A leucine in a helix of the target, an antibiotic biosynthesis monooxygenase from Actinomycetes, lies ringed by the aromatic side chains of a 116-residue nanobody. The structures and outcomes described here are computed by a structural model and, however plausible, have not been checked by experiment.

The target's sequence: MDSYVLVVADVSCDPKDVDAFGRVMREFAAACREEPGCLSYEIFRSEDVPERFVFLEKYVDSAAFAAHRACDHYRDIGLARLLPLITAHDVRMYDRPREVPPE

The starting nanobody, numbered sequentially rather than by an antibody scheme: QVQLQESGGGLVQAGGSLRLSCAASGNIAEFYHQGWYRQAPGKEREFVAGIEGDEPFYADSVKGRFTISRDNAKNTVYLQMNSLKPEDTAVYYCAAIDGDNLPAYWGQGTQVTVSS

In silico complex, binder last:
């Protein structure tokens, strides 16, 4: 199994902002996927709680994640346009997660 | 855990100035981002100014009028607001994100009211 950093960002916005959040979120994800160190960037929306989203992000290593936070789009989209819409934010990071084999 | 406390809000006439302060409990050396956001009644919360590392950055609507700064010795971030306009009327919140990518910390807000 290849080594990587997994980021799970559980993010919510105000219910009235779901459409705006979705548009900005997709723009942000597109920019993140262009980063050399971003292996994948996937966005999921909760079926039960429409204003709740999960970002599932993989970076080649911790230096790649540090570079992600130093990108212009992290500042200009993430900090300037996404963060003000966020009402709850729980981000977990896992270095070299280990897969549990199937039974 | 970190607590943020804003102060310095108030009522001011258009063209006037205010300085907002955001004092942090705990060590702010680990903060990746510190910034100011504002929310006017009936509007979305919007970005005003931030510091990423040592680099300040601003929303277009406040460039040239507002200056963000940080005093690490006092664990405090400031927003100097000059040439205030009625459109700047809002509750101003400070925010911080630490280096472990934990949830953003928010202050409770301070009211700024700019009368014409």
């Amino acid at each position: 199994m290849d080594s990587y950093v997994l980021v799970v960002a559980d993010v919510s916005c105000d219910p009235k902002d779901v459409d705006a959040f979705g548009r900005v979120m997709r723009e942000f994800a597109a920019a993140c996927r262009e980063e050399p160190g971003c292996l994948s960037y996937e966005i999921f929306r909760s079926e039960d709680v429409p204003e709740r989203f999960v970002f599932l992000e993989k970076y080649v290593d911790s230096a790649a994640f540090a570079a992600h936070r130093a990108c212009d789009h992290y500042r200009d989209i993430g900090l300037a346009r996404l963060l003000p819409l966020i009402t709850a934010h729980d981000v977990r990071m896992y270095d070299r997660p280990r897969e549990v084999p199937p039974e | 855990q970190v607590q943020l406390q804003e102060s310095g809000g108030g009522l001011v006439q258009a063209g006037g100035s205010l300085r907002l302060s955001c004092a942090a409990s705990g060590n702010i050396a680990e903060f990746y981002h510190q910034g100011w956001y504002r929310q006017a009644p009936g509007k979305e919360r919007e970005f005003v100014a931030g510091i990423e590392g040592d680099e300040p950055f601003y929303a277009d609507s406040v460039k040239g009028r507002f200056t963000i700064s940080r005093d690490n010795a006092k664990n405090t971030v400031y927003l100097q607001m000059n040439s205030l306009k009625p459109e700047d009327t809002a509750v101003y919140y400070c925010a911080a994100i630490d280096g472990d990518n934990l949830p953003a910390y928010w202050g409770q807000g301070t009211q700024v009211t700019v009368s014409s």

That leucine is Leu79, in a largely helical site that also includes the target's Arg69, Arg75 and Leu83, with His89 and Val91 on a strand. Each mutant is compared with the parent sequence, meaning the best design so far. Every swap is in the nanobody.

Briefly, what does Phe57→Leu do to predicted binding? It impairs it. In CDR2, Phe57 lies against the target's Arg75 and Leu79, while leucine keeps only Arg75. The flat ring probably spans a distance that the smaller side chain cannot, and the parent sequence stays.

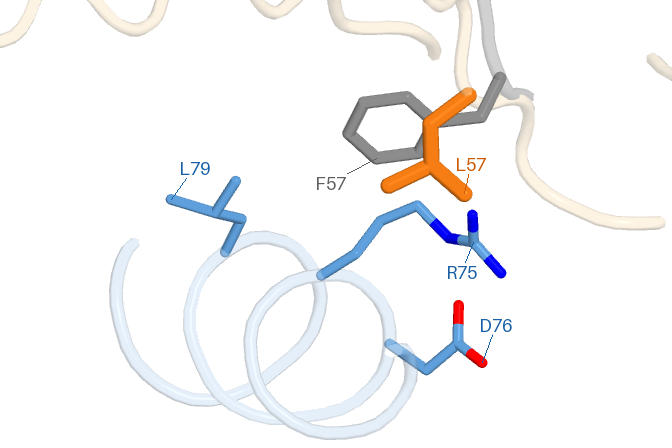
Phe57→Leu, with the old side chain in gray, the new one in orange and the target's Arg75, Asp76 and Leu79 in blue. Each close-up shows one of several predicted models, with close polar atoms joined by dashes; some don't hold up in repeat predictions, and the text doesn't count them.

Would you keep the Ile97→Trp mutant or drop it? Drop it; predicted binding suffers badly. Ile97, in CDR3, only grazes the target's Leu79 and Leu83, and with tryptophan there the model cannot place the nanobody reliably. There may be too little room for a rigid double ring, though no dependable contacts are available to confirm that.

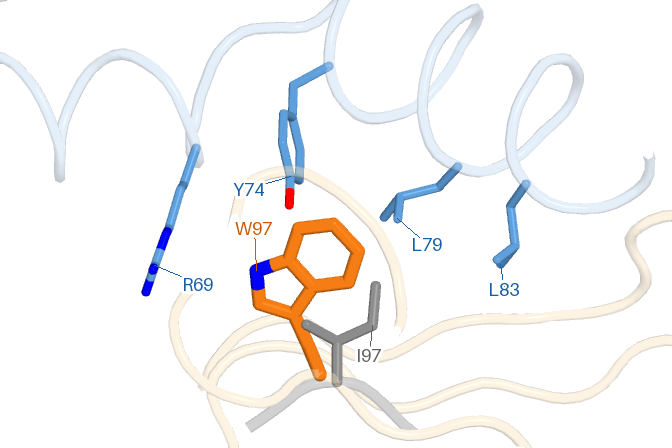
Ile97→Trp with the target's Arg69, Tyr74, Leu79 and Leu83.

Is complex formation favoured or disfavoured by Phe57→Tyr + Ile97→Lys + Ala104→Tyr? Strongly disfavoured, in the model, and the binding pose again becomes uncertain. The mutant adds a hydroxyl to the ring beside the target's Arg75 and Leu79, puts a charge near Leu79 and Leu83, and enlarges a CDR3 alanine near Leu83 and His89. Lysine among leucines is a plausible liability, but no single swap can be blamed.

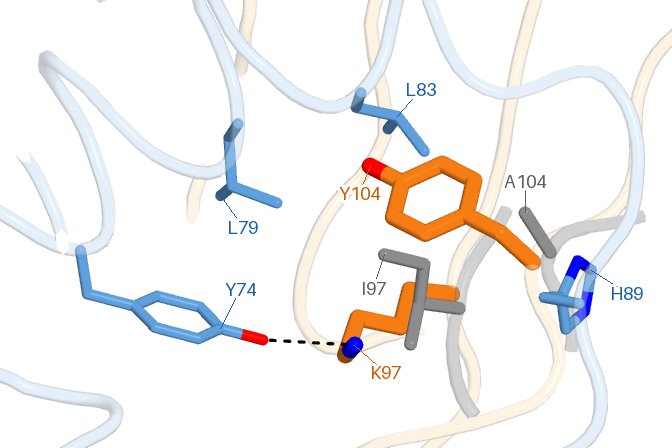
Ala104→Tyr and Ile97→Lys with the target's Tyr74, Leu79, Leu83 and His89.

And Ile97→Met, what does that do to binding? Essentially nothing, by prediction. Methionine settles against the target's Leu83, which isoleucine only brushed, and the nanobody's Asn101 gains contact with the target's Met93. A flexible nonpolar chain seems to fit where tryptophan does not, but brings no clear advantage, so Ile97 stays.

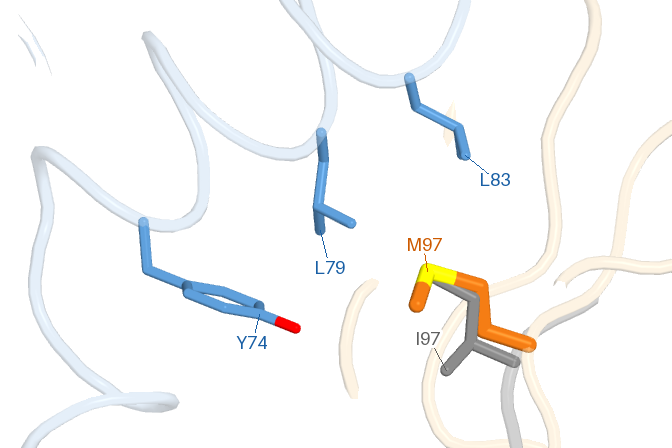
Ile97→Met with the target's Tyr74, Leu79 and Leu83.

Is Ala104→Ile one to keep or to drop? Keep it; predicted binding improves. Alanine scarcely reaches the target's Leu83 and His89, whereas isoleucine rests against both and against Ile86 as well. It probably fills a nonpolar recess that a methyl group leaves open. This mutant becomes the parent sequence.

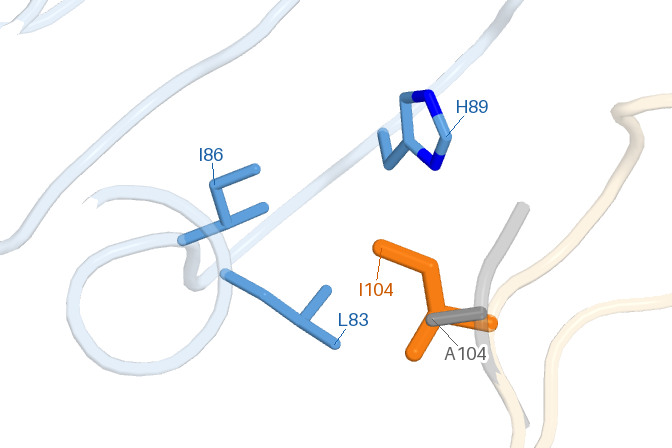
Ala104→Ile with the target's Leu83, Ile86 and His89.

Does Ile104→Thr favour or disfavour the complex? The model disfavours it. Threonine holds on to the target's Leu83 and makes a hydrogen bond to His89, but loses Ile86 and the close fit against His89. Taken with alanine, this suggests that nonpolar bulk is worth more here than a hydrogen bond. Ile104 remains.

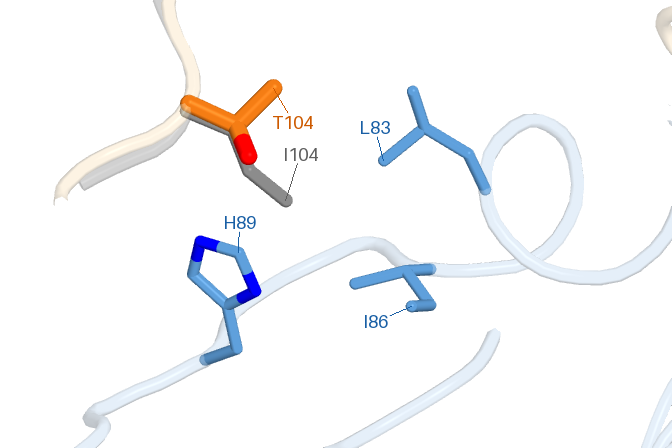
Ile104→Thr with the target's Leu83, Ile86 and His89.

In short, how does Asn101→Thr affect binding? No real effect is predicted. In the parent sequence this CDR3 asparagine only skims the target's Val91 and Met93, and threonine skims Val91 alone. Exchanging small polar side chains at the fringe seems to matter little, and the swap is not taken up.

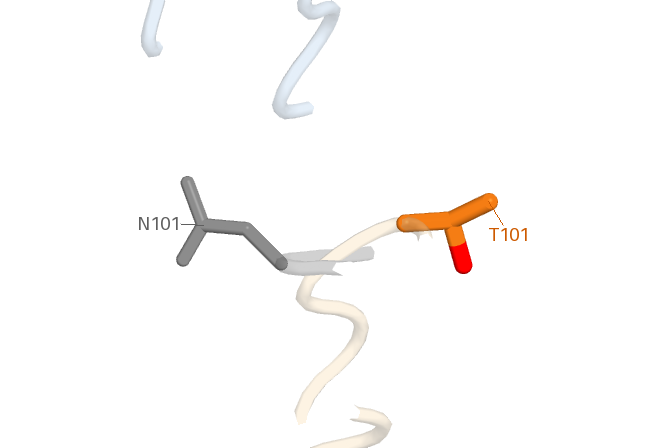
Asn101→Thr, with the old nanobody laid onto the new pose and no target residue near enough to draw.

Would you keep Glu52→Trp + Phe57→Gln + Asp100→Val? Drop it; modelled binding is much worse. In CDR2, tryptophan presses on the target's Arg69, Ala70, Arg75 and Leu79, all only lightly touched by glutamate, and the nanobody's Leu102 also meets Arg69. Position 100, in CDR3, has no lasting contact either way. Gln57 loses Leu79, as Leu57 did, which makes it a suspect, although the swaps cannot be separated. Added contacts evidently do not guarantee a better prediction.

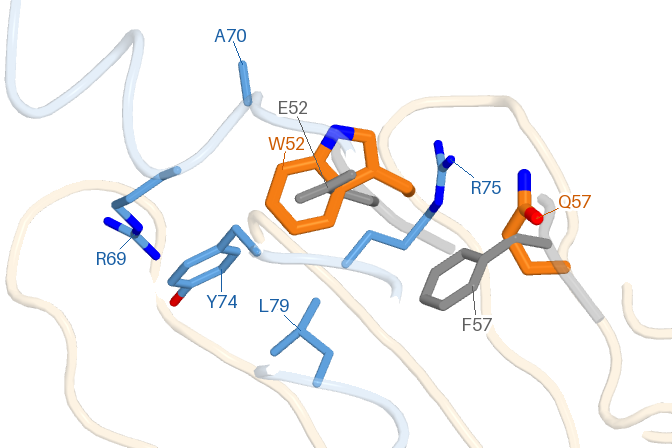
Glu52→Trp and Phe57→Gln with the target's Arg69, Ala70, Tyr74, Arg75 and Leu79.

Is formation of the complex helped or hindered by His33→Tyr? Helped, according to the model. Histidine at this CDR1 position contacts the target's Leu79, and tyrosine extends to Leu83 too. A larger, less polar ring is likely a better partner for these leucines. Tyr33 joins the parent sequence.

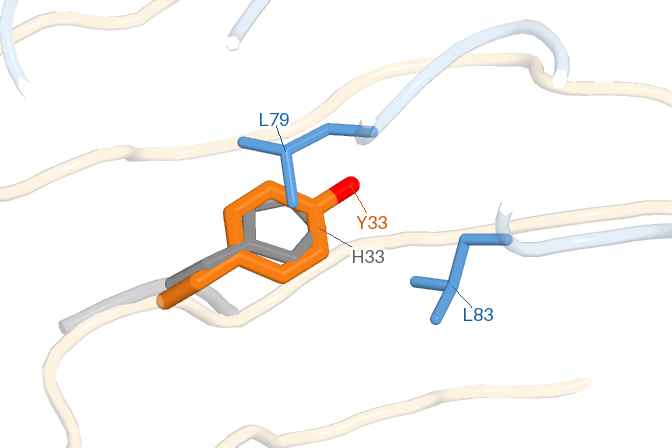
His33→Tyr with the target's Leu79 and Leu83.

What about Gly99→Arg and binding? The prediction hardly moves. Glycine in CDR3 makes only glancing contact with the target's Arg69, while arginine forms a hydrogen bond to it through the backbone. Elsewhere, the nanobody's Ile97 loses Leu83, and its Leu102 loses a backbone hydrogen bond to His89. Gain and losses may cancel, and Gly99 stays.

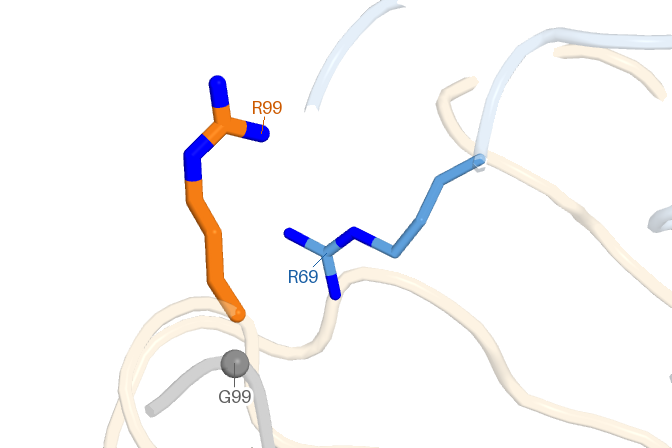
Gly99→Arg with the target's Arg69.

Keep Pro103→Tyr, or drop it? Either would do; predicted binding doesn't shift. Tyrosine at this CDR3 position leans on the target's His89, which proline only just reaches. The contacts do not explain why this brings no benefit, and the parent sequence is unchanged.

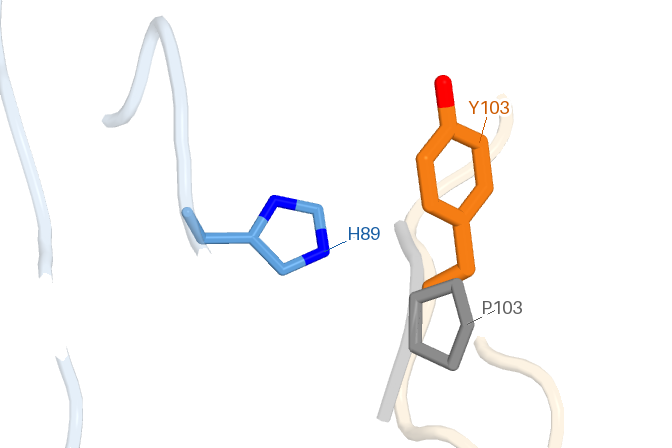
Pro103→Tyr with the target's His89.

Is the complex favoured or disfavoured by Tyr32→Glu + Glu52→Asn + Asn101→Thr? Favoured, in the prediction. In CDR1, Tyr32 lay against the target's Arg69 and Tyr74 and hydrogen-bonded to the Arg69 backbone; glutamate only brushes Arg69. Asn52 now bonds to that backbone while keeping the Leu79 contact of Glu52, and Thr101 grazes Phe65, Val91 and Met93. The nanobody's Tyr33 loses Leu83, and its Leu102 loses the backbone bond to His89.

Asn101→Thr was neutral alone in an earlier parent sequence, which points toward the other swaps, perhaps through the transferred hydrogen bond and an acid near Arg69. The credit cannot be divided from this mutant, and all three are carried forward.

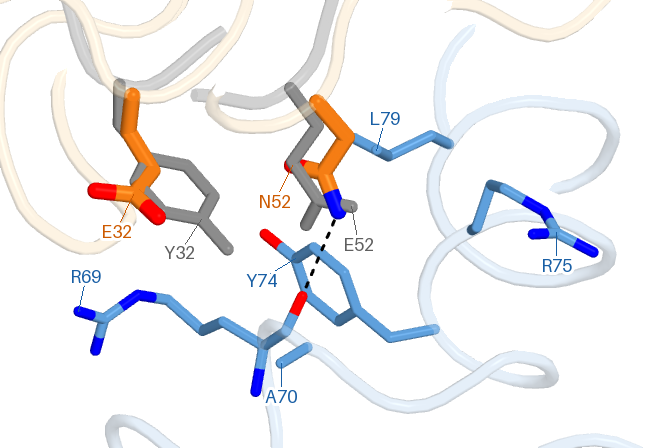
Glu52→Asn and Tyr32→Glu with the target's Arg69, Ala70, Tyr74, Arg75 and Leu79.

Briefly, what does Phe57→Leu do in this parent sequence? It severely impairs predicted binding. Once more leucine retains the target's Arg75 and lets go of Leu79. The repeated loss supports the idea that the ring matters because it bridges the two, although the contacts do not show why the penalty is now larger. Phe57 stays.

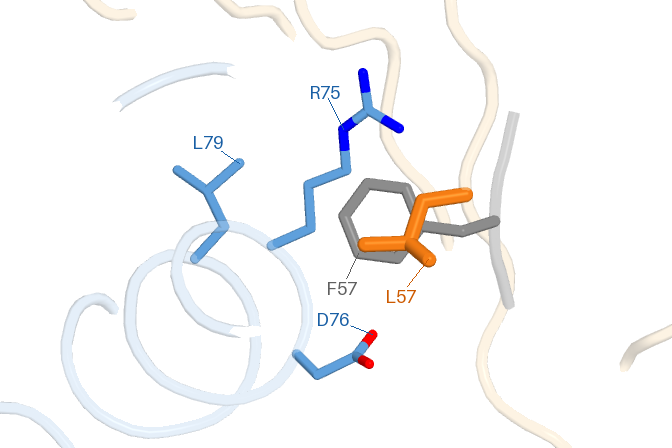
Phe57→Leu with the target's Arg75, Asp76 and Leu79.

Would you hold on to Gly53→Leu or let it go? Hold on to it; binding is predicted to improve. Glycine at this CDR2 position has no consistent contact with the target, while leucine reaches Ala70. Covering that small nonpolar side chain probably extends the interface, and Leu53 enters the parent sequence.

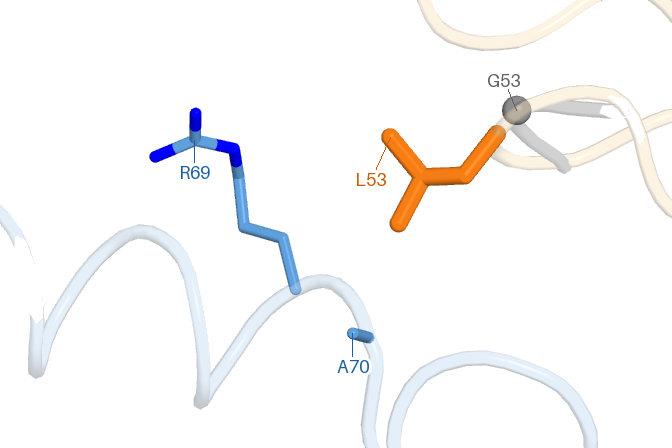
Gly53→Leu with the target's Arg69 and Ala70.

Does Asn52→His make the complex more or less favourable? Neither; modelled formation is about the same. Histidine keeps the hydrogen bond to the backbone of the target's Arg69 and the contact with Leu79, and adds Ala70, Tyr74 and Arg75. What the two side chains share may matter more than the extra surface. Asn52 is retained.

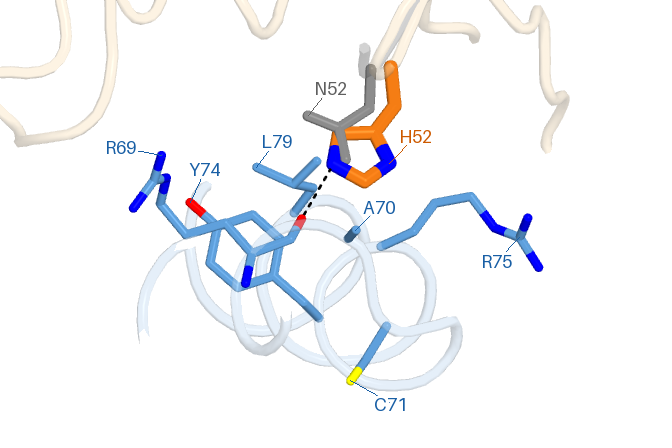
Asn52→His with the target's Arg69, Ala70, Cys71, Tyr74, Arg75 and Leu79.

How does binding respond to Glu32→Tyr? It is predicted to weaken. In the current parent sequence, Glu32 lies against the target's Arg69 and forms a salt bridge with it. Tyrosine keeps the contact but cannot pair charges, and does not recover its original backbone bond. The nanobody's Leu102 also gains the target's Met93, while its Ile97 loses Leu83. This reversal isolates a benefit of Glu32, most likely the salt bridge, and the glutamate stays.

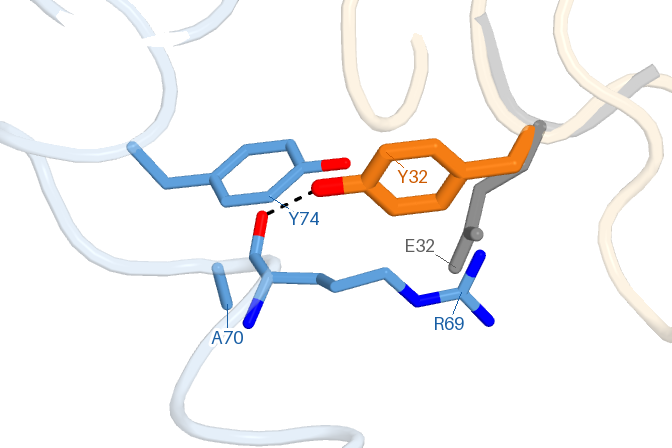
Glu32→Tyr with the target's Arg69, Ala70 and Tyr74.

Should Leu53→Glu be kept or dropped? Dropped; expected binding suffers. Glutamate still reaches the target's Ala70, but the nanobody's Leu102 loses contact with Phe65. A carboxylate is probably a poorer partner for alanine's methyl group, and it forms no salt bridge with nearby Arg69 to compensate. Leu53 remains.

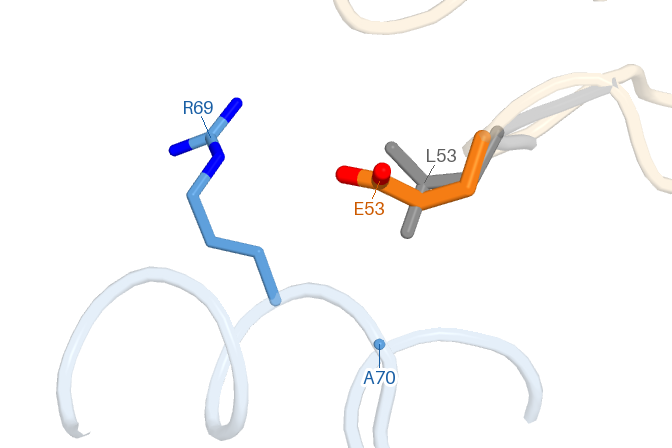
Leu53→Glu with the target's Arg69 and Ala70.

The best design overall carries Tyr32→Glu + His33→Tyr + Glu52→Asn + Gly53→Leu + Asn101→Thr + Ala104→Ile. It is predicted to bind far better than the starting nanobody, and its interface is modelled with confidence.

Its sequence: QVQLQESGGGLVQAGGSLRLSCAASGNIAEFEYQGWYRQAPGKEREFVAGINLDEPFYADSVKGRFTISRDNAKNTVYLQMNSLKPEDTAVYYCAAIDGDTLPIYWGQGTQVTVSS

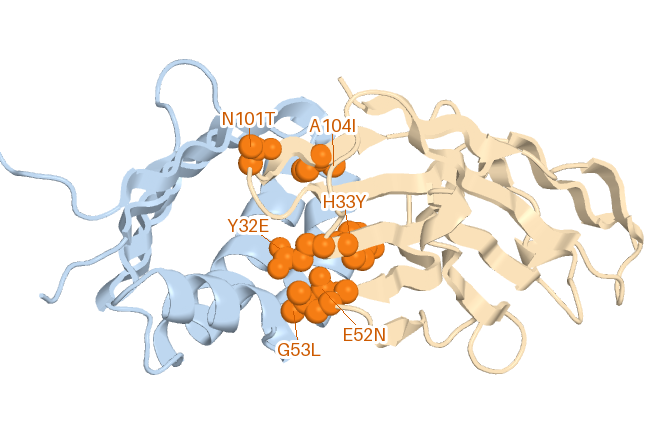
The whole final complex, with the target in pale blue, the nanobody in pale orange and the side chains that differ from the start as orange spheres.

What does this target want from a binder? The predictions favour nonpolar cover for its Leu79 and Leu83. In the nanobody, that means phenylalanine at 57 to span Arg75 and Leu79, tyrosine at 33 against Leu79, a moderate nonpolar chain at 97 against Leu83, and isoleucine at 104 against Leu83, Ile86 and His89. Leucine at 53 covers the target's Ala70, and the unchanged Leu102 meets Phe65 and Val91. The framework contributes too, though no swap tests it: Tyr37 bonds to the Leu79 backbone and contacts Leu83 and Pro84, while Arg45, Phe47 and Trp106 meet Pro84, Ala80 and Leu83 respectively.

Around the target's Arg69, the predictions favour polar partners: glutamate at 32 for its charge, and asparagine or histidine at 52 for its backbone. The swaps tried at 99, 101 and 103 make little difference alone. The predictions argue against trading the ring at 57 for leucine, putting tryptophan at 97, returning 32 to tyrosine, and replacing the nonpolar side chains at 53 and 104 with glutamate and threonine respectively.